Researcher: The target is a histidine kinase/HSP90-like ATPase domain-containing protein from Sphaerisporangium rufum, possibly just one domain of it: MTETAGTIGTVETMETAETGAVGRMPGIGRLAPAAVTDRTRSLYDLLAEWSRRTRVNVEVWAMPALPVADAVADAVYDVVAEVLRLVETHTAPRTLSFALTTGRGGLRLTICDDGRGAGPAGTARSAEIMKRCFRQVGGTLTVRAVAGEGLTVHGRIRP

The starting minibinder, our first reference, has 63 residues: EIYKLKENVKATLEEITKNGFVKVKLTYDDGSEETIIGTVRSRSGNRLVIWLDDKDYEVDVDL

Predicted complex (target, then binder):
């Protein structure tokens, strides 16, 4: 009687052993999930499942290390979900880049993709939904949608 | 129209991607820091134009 030798334990990615801050982690699965709160874990999981289903690479540049207020986390989640639905309609997206940060200037959300979208008219309803989500938590959100270019979304909640 | 991003801060370019995502660390006089992540519109040497909050901002960065 012997047991299975699961010998994977000594090999780890180089970015997880030491860090002074959360470093750049290209692609989903490179960000260390243990460094995210429950609310941002749901966001991370949304992005990961979306990436797996669509085969679009997701680069997560930042997630807050500390919890954010529940209402804020919900607003961010709803915006991201709407962006993901929009990007699915784009032509040839290969990468979606995502960052959520907190700091002296408050909370910032930045999302962009490299596909080709429908432009302002085709994005207008989604933009209004996303702006309302942030407005409800005291924030602002802007959307840049140019026909034939990727979407850029920037949200902010000032301190 | 292009604005200055912040005055009286040191800006360090930390990362920039092919699809134009950029990470800039601002260091204020009191030693506090802030990370700004935005979309690059253009770059000339150490000068970036970054889109944030429906505006374009110019910032001189250290590399």
């Amino acid at each position: 009687m012997t047991e299975t030798a699961g010998t994977i334990g000594t090999v780890e990615t180089m970015e997880t052993a030491e860090t002074g801050a959360v470093g750049r982690m290209p692609g989903i699965g490179r960000l260390a999930p243990a460094a995210v709160t429950d609310r941002t874990r749901s966001l991370y999981d949304l992005l990961a499942e979306w990436s797996r289903r669509t085969r679009v690479n997701v680069e997560v540049w930042a997630m807050p290390a500390l919890p954010v207020a529940d209402a804020v986390a919900d607003a961010v989640y709803d915006v991201v979900a709407e962006v993901l639905r929009l990007v699915e309609t784009h032509t040839a997206p290969r990468t979606l880049s995502f960052a959520l940060t907190t700091g002296r200037g408050g909370l910032r959300l930045t999302i962009c993709d490299d596909g080709r979208g429908a432009g302002p008219a085709g994005t207008a309803r989604s933009a209004e939904i996303m702006k309302r989500c942030f407005r409800q938590v005291g924030g602002t959100l802007t959307v840049r949608a140019v026909a034939g270019e990727g979407l850029t979304v920037h949200g902010r909640i000032r301190p | 129209e292009i604005y200055k991003l912040k005055e009286n801060v040191k800006a360090t370019l930390e990362e920039i991607t092919k699809n134009g995502f950029v990470k800039v660390k601002l260091t204020y006089d009191d030693g506090s820091e802030e990370t700004i992540i935005g979309t690059v519109r253009s770059r000339s040497g150490n000068r970036l134009v970054i889109w944030l909050d429906d505006k374009d901002y110019e910032v001189d960065v250290d590399l």

What does the site look like?

Modeller: It is mostly a sheet face, including the target's Ser97, Ala99, Thr110 and His154, bordered by Trp61 and by Arg104, Arg108 and Arg156. The binder meets it mainly with its own strands. Every structure and outcome here is computed, with no experimental measurement behind it.

Researcher: Does E15K with W51D bring about stronger predicted binding than the reference?

Modeller: No, predicted binding weakens. The binder's Glu15 rests against the target's Trp61, and its Trp51 covers the target's Thr142, Thr152 and His154. The variant cannot be placed reliably. A small, charged aspartate probably cannot replace that broad ring, but either substitution could be responsible.

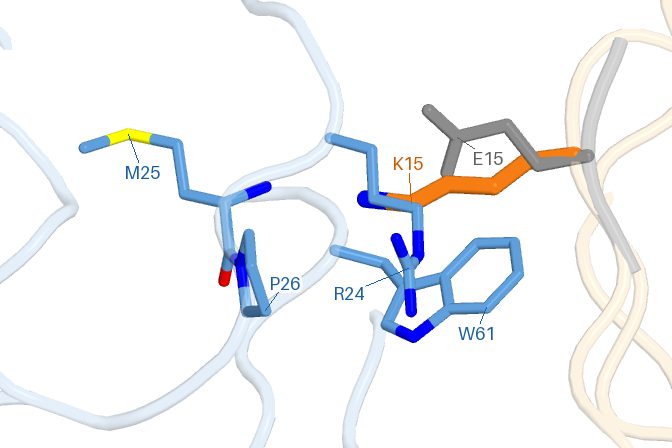
E15K, overlaid on the earlier pose near the target's Pro26 and Trp61, with the old side chain gray, the new one orange and target residues blue. Dashes in these pictures mark polar contacts in a single prediction; the text goes by what most predictions agree on, which may be fewer bonds.

Researcher: Does I16V with D53T weaken or strengthen binding in the model?

Modeller: It weakens modelled binding sharply, leaving no dependable pose. The binder's Ile16 has no consistent target contact, while its loop residue Asp53 forms a salt bridge with the target's Arg156. Threonine lacks the charge for that, a plausible cause, though valine might also disturb the binder's fold.

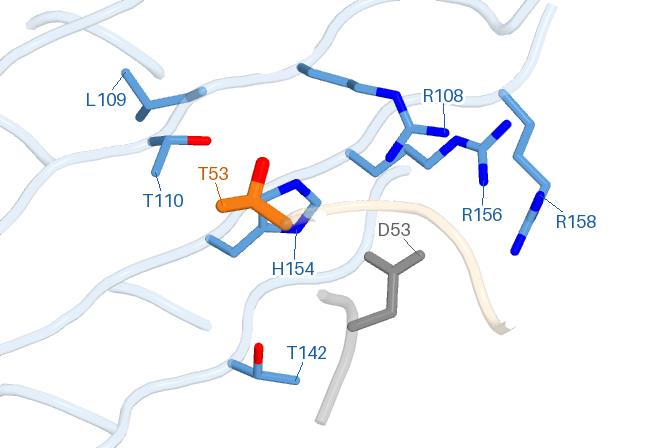
D53T, overlaid on the earlier pose near the target's Arg108, His154 and Arg156.

Researcher: Is the variant with E34W and I37S predicted to be a poorer binder?

Modeller: Yes, a far poorer one. In the binder's fourth strand, Glu34 pairs with the target's Arg108 and hydrogen-bonds to the backbone of its Gly105. The binder's Ile37 touches the target's Ala99 and makes a backbone hydrogen bond to its Thr110. The variant gives up both a charge and a nonpolar side chain, and its position is uncertain.

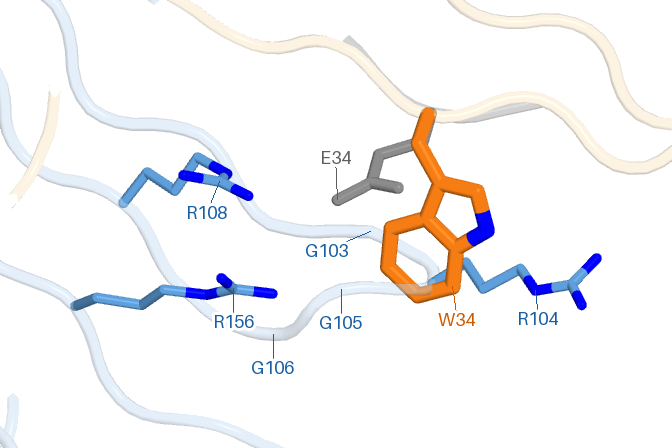
E34W, overlaid on the earlier pose near the target's Arg104, Gly105 and Arg108.

Researcher: Characterise the predicted outcome of I37Q alone.

Modeller: Impaired binding is predicted, with no trustworthy pose. Glutamine puts a polar amide where isoleucine meets the methyl group of the target's Ala99, which suggests that this spot prefers a nonpolar partner.

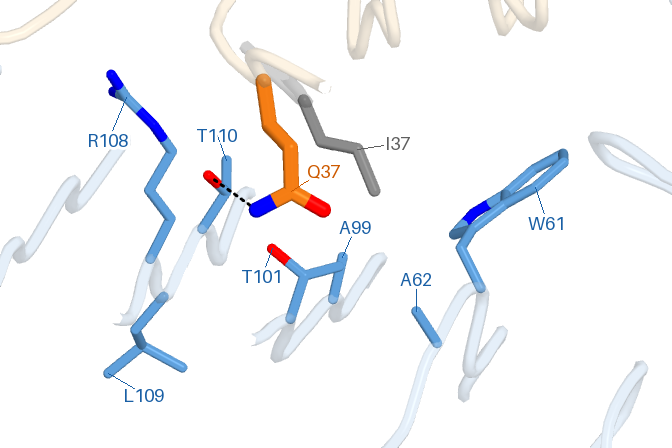
I37Q beside the target's Trp61, Ala99 and Thr110.

Researcher: Is L52Q harmful or helpful to the modelled complex?

Modeller: Very harmful, by the prediction. Leu52, in the binder's fifth strand, lies against the target's His154, and with glutamine no clear arrangement emerges. Leucine may provide nonpolar cover for that ring, support the binder's own fold, or both.

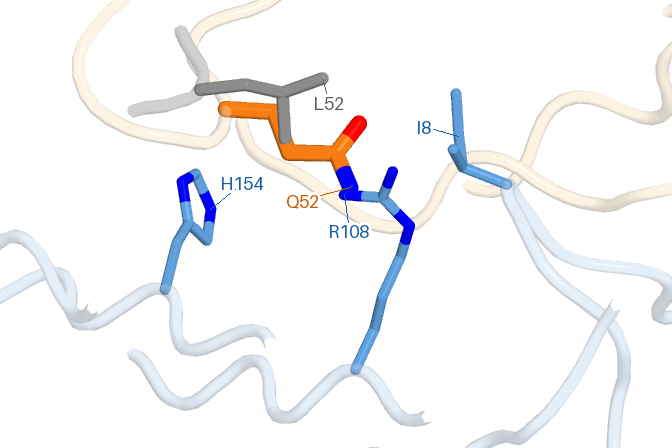
L52Q near the target's Arg108 and His154.

Researcher: Does F21L with Y28D give stronger predicted binding?

Modeller: No, binding is expected to weaken, and the pose becomes unreliable. In the binder's third strand, Phe21 spans the target's Trp61, Ser97, Phe98, Thr110 and Cys112, while Tyr28 leans against the target's Arg104. Two aromatic rings go at once, so their contributions cannot be separated.

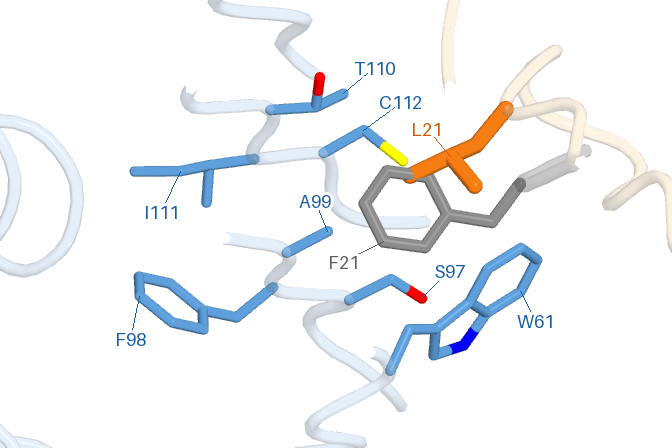
F21L among the target's Trp61, Ser97, Phe98, Thr110 and Cys112.

Researcher: Does I37R with R41M weaken or strengthen modelled binding?

Modeller: It weakens it greatly, and the model finds no convincing placement. Methionine removes the binder's Arg41 charge from beside the target's Arg144, which could ease repulsion. But the other substitution brings a charge to the nonpolar contact with the target's Ala99, and that may cost more.

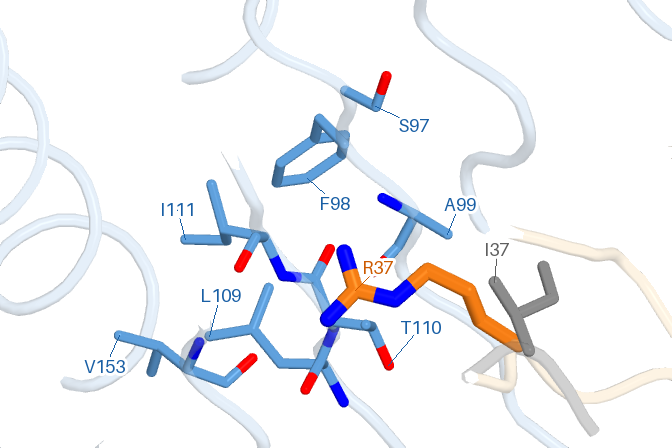
I37R, overlaid on the earlier pose near the target's Ala99 and Thr110.

Researcher: Is the I37F variant a poorer binder in the prediction?

Modeller: No, it is predicted to be a much better binder, and it becomes the reference. Phenylalanine keeps the contact with the target's Ala99 and the backbone bond to Thr110, and now also lies against Trp61, Ala62, Thr101 and Thr110. The larger, flat ring seems to fill space that isoleucine leaves open. The binder also shifts, so its Thr39 meets the target's Thr152 and hydrogen-bonds to His154.

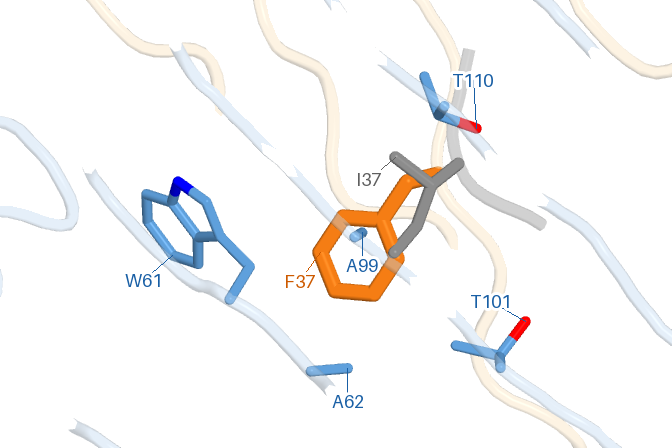
I37F with the target's Trp61, Ala62, Ala99, Thr101 and Thr110.

Researcher: Characterise the predicted outcome of F21E on this new reference.

Modeller: Severely impaired binding is predicted, with no settled pose. The binder's Phe21 by now also reaches the target's Ala99 and Ile111. Glutamate would remove the ring and bury a charge in a patch with no positive partner, both probably costly.

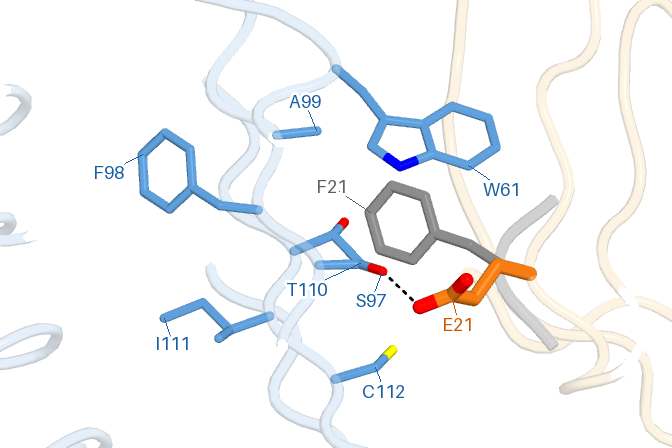
F21E among the target's Trp61, Phe98, Ala99, Ile111 and Cys112.

Researcher: Is F21H harmful or helpful in the model?

Modeller: Harmful to predicted binding. Histidine still touches the target's Ser97, Phe98 and Cys112 and gains a hydrogen bond to Thr110, but loses Trp61, Ala99 and Ile111. The pose moves, and the binder's Phe37 loses its backbone bond to the target's Thr110. A smaller, more polar ring apparently cannot do phenylalanine's job.

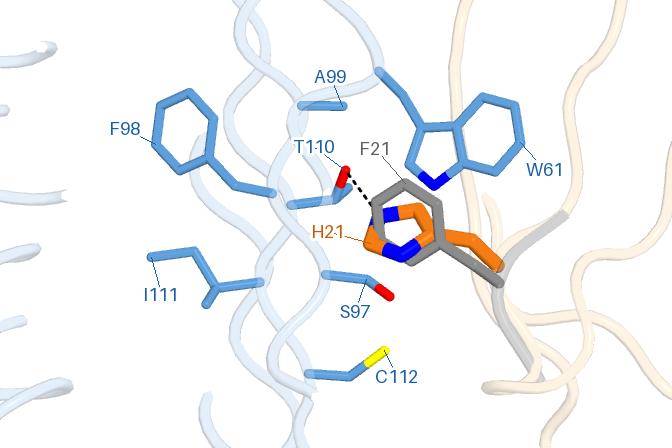
F21H among the target's Trp61, Ser97, Thr110 and Cys112.

Researcher: Does T27I with S32E bring about stronger predicted binding?

Modeller: Yes, stronger binding is predicted, and both substitutions enter the reference. The binder's Ser32 hydrogen-bonds to the target's Arg104, whereas the longer, charged glutamate lies along that arginine and forms a salt bridge. That is the likelier explanation, since binder position 27 has no lasting target contact either way. Still, isoleucine could favor the binder's strand, and neither substitution is tested alone.

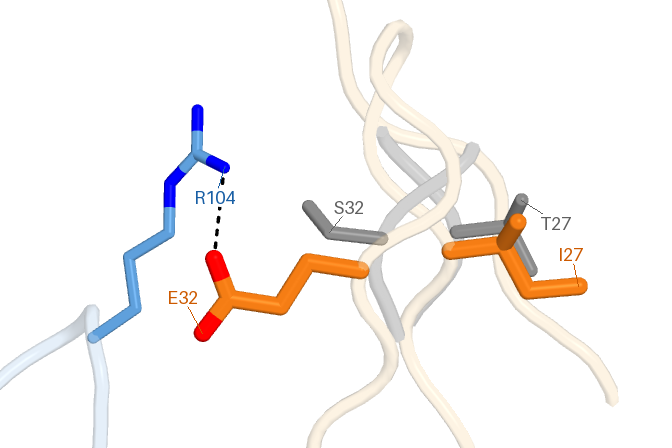
S32E and T27I, with the target's Arg104.

Researcher: Does D30S with F37S weaken or strengthen predicted binding?

Modeller: It weakens predicted binding heavily. The binder's loop residue Asp30 has a salt bridge to the target's Arg104, which serine only grazes. Serine at binder position 37 merely brushes the target's Ala99, Thr110 and His154, and the binder's Thr39 loses its hold on that histidine. A new salt bridge from the binder's Asp54 to the target's Arg158 does not appear to compensate.

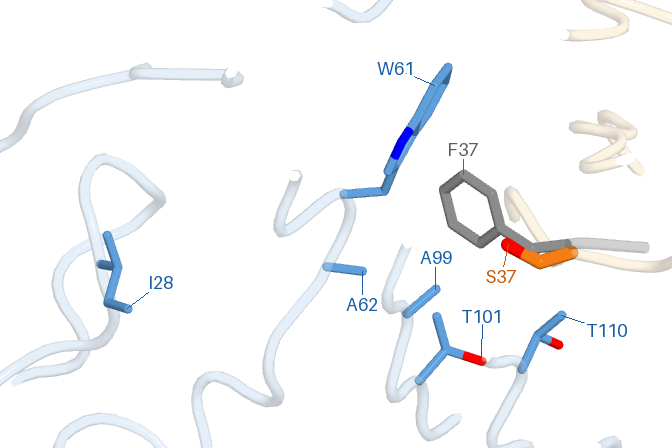
F37S near the target's Trp61, Ala62, Ala99 and Thr110.

Researcher: Is the variant with T17Y and F37S expected to be a poorer binder?

Modeller: Yes, it is expected to be much poorer. Tyrosine at binder position 17 touches the target's Trp61, as threonine does. The binder's Ser37 hydrogen-bonds to the target's Thr110 but no longer reaches Trp61, Ala62, Ala99 or Thr101. Two large losses sharing F37S point toward the missing ring, though neither isolates it.

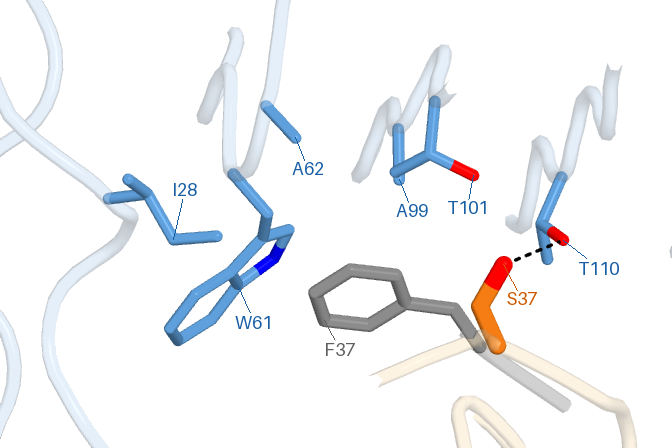
F37S near the target's Trp61, Thr101 and Thr110.

Researcher: Characterise the predicted outcome of F37L with R41H.

Modeller: Greatly impaired binding is predicted. The binder's Leu37 retains only the target's Trp61 and Ala99, and the backbone bond to Thr110 disappears as the pose changes. The binder's His41 replaces a like-charge encounter with a hydrogen bond to the target's Arg144, which looks favorable. My inference is that position 37 needs size and shape as well as nonpolar character.

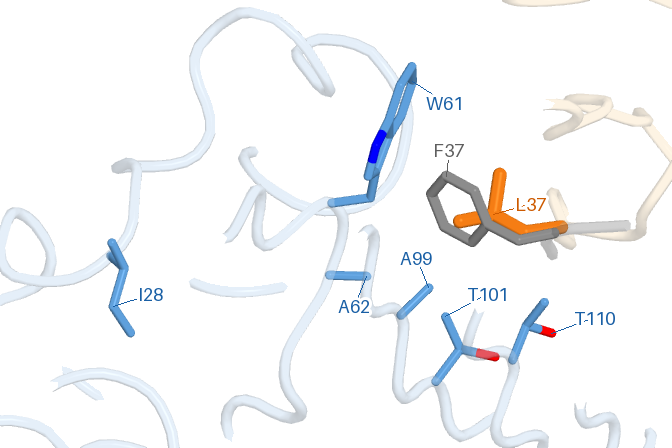
F37L near the target's Trp61, Ala99 and Thr110.

Researcher: Is T17V with F21M harmful or helpful to the modelled complex?

Modeller: Harmful, according to the model. The binder's Val17 preserves the contact with the target's Trp61. Its Met21 keeps most of phenylalanine's partners but misses the target's Ala99 and Ile111. The binder shifts, gaining a salt bridge from its Lys18 to the target's Glu59, while its Phe37 no longer presses against the target's Thr110. A flexible chain may fill this patch less well than a ring.

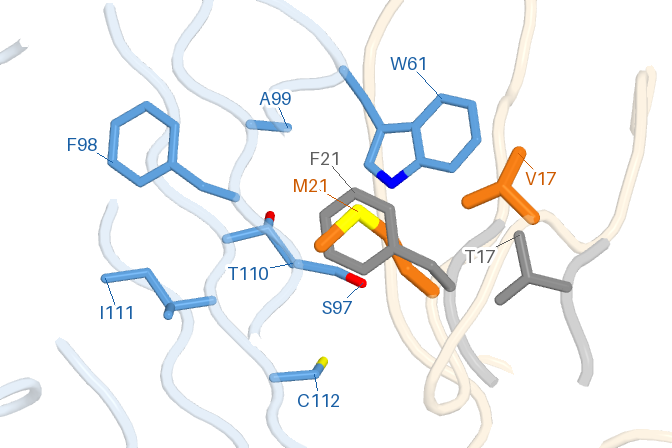
F21M and T17V, with the target's Trp61, Ala99 and Ile111.

Researcher: Does Y28N with E34G give stronger predicted binding?

Modeller: No, predicted binding weakens drastically. The binder's Asn28 lacks tyrosine's contact with the target's Arg104. Its Gly34 gives up the salt bridge to the target's Arg108 and the hydrogen bonds to the backbone of Arg104 and Gly105. In the altered pose, the binder's Asp30 also loses its salt bridge. The grip on this target loop seems to unravel, and glycine may loosen the binder's strand too.

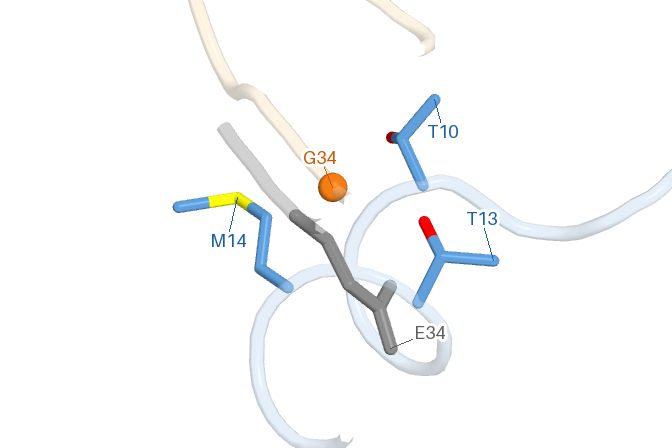
E34G, with the old binder overlaid on the new pose, near the target's Thr10, Thr13 and Met14.

Researcher: Does D30E with F37Y weaken or strengthen modelled binding?

Modeller: Neither; modelled binding is about steady, and the reference stays. The binder's Glu30 keeps the salt bridge to the target's Arg104, and its Tyr37 reproduces all of phenylalanine's contacts. Preserving the charge and the ring appears sufficient.

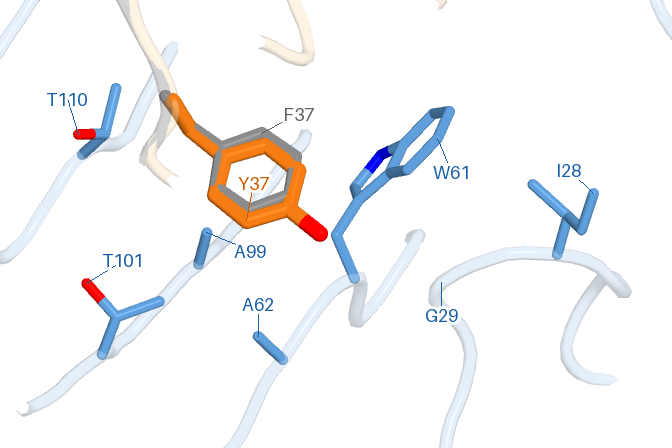
F37Y with the target's Trp61, Ala62, Ala99, Thr101 and Thr110.

Researcher: Is the T17A variant predicted to be a poorer binder?

Modeller: No, it is a roughly equivalent binder in the prediction, and is not carried forward. Alanine still touches the target's Trp61, and a shift lets the binder's Glu15 pair with the target's Arg30. Threonine's hydroxyl seems dispensable here.

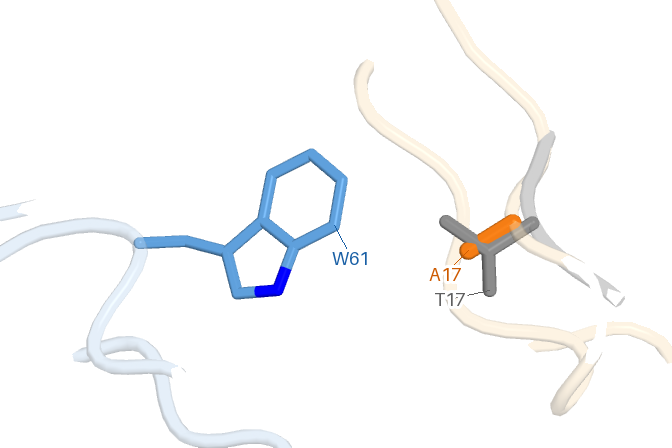
T17A, with the old binder overlaid on the new pose, beside the target's Trp61.

Researcher: Which design comes out best overall?

Modeller: The one carrying I37F, T27I and S32E. It has a confidently modelled interface and far stronger predicted binding than the start: EIYKLKENVKATLEEITKNGFVKVKLIYDDGEEETIFGTVRSRSGNRLVIWLDDKDYEVDVDL

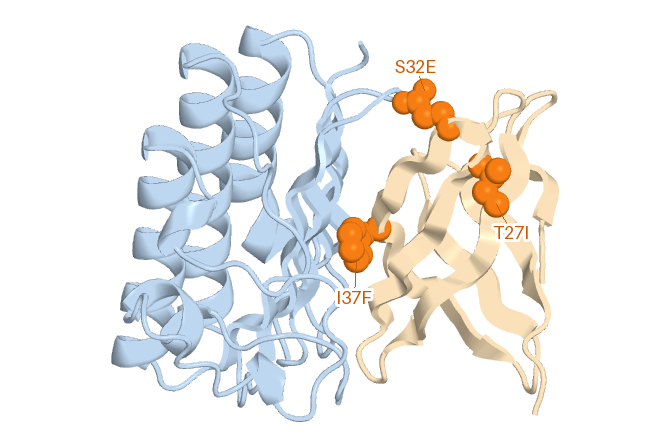
The whole final complex, with the target pale blue, the binder pale orange and side chains that differ from the start as orange spheres.

Researcher: What does this target want from a binder?

Modeller: The predictions favor two aromatic rings against the sheet near the target's Trp61 and Ala99: phenylalanine at binder position 21, and phenylalanine or apparently tyrosine at 37. They also favor acidic side chains at binder positions 30, 32, 34 and 53, facing the target's Arg104, Arg108 and Arg156, though that evidence comes from paired substitutions. The binder's Leu52 is worth keeping, and probably its Tyr28 and Trp51, while position 17 tolerates alanine.

They disfavor smaller, polar or charged replacements for the two central rings, even when a new hydrogen bond forms, and removing the acids that face the target's arginines.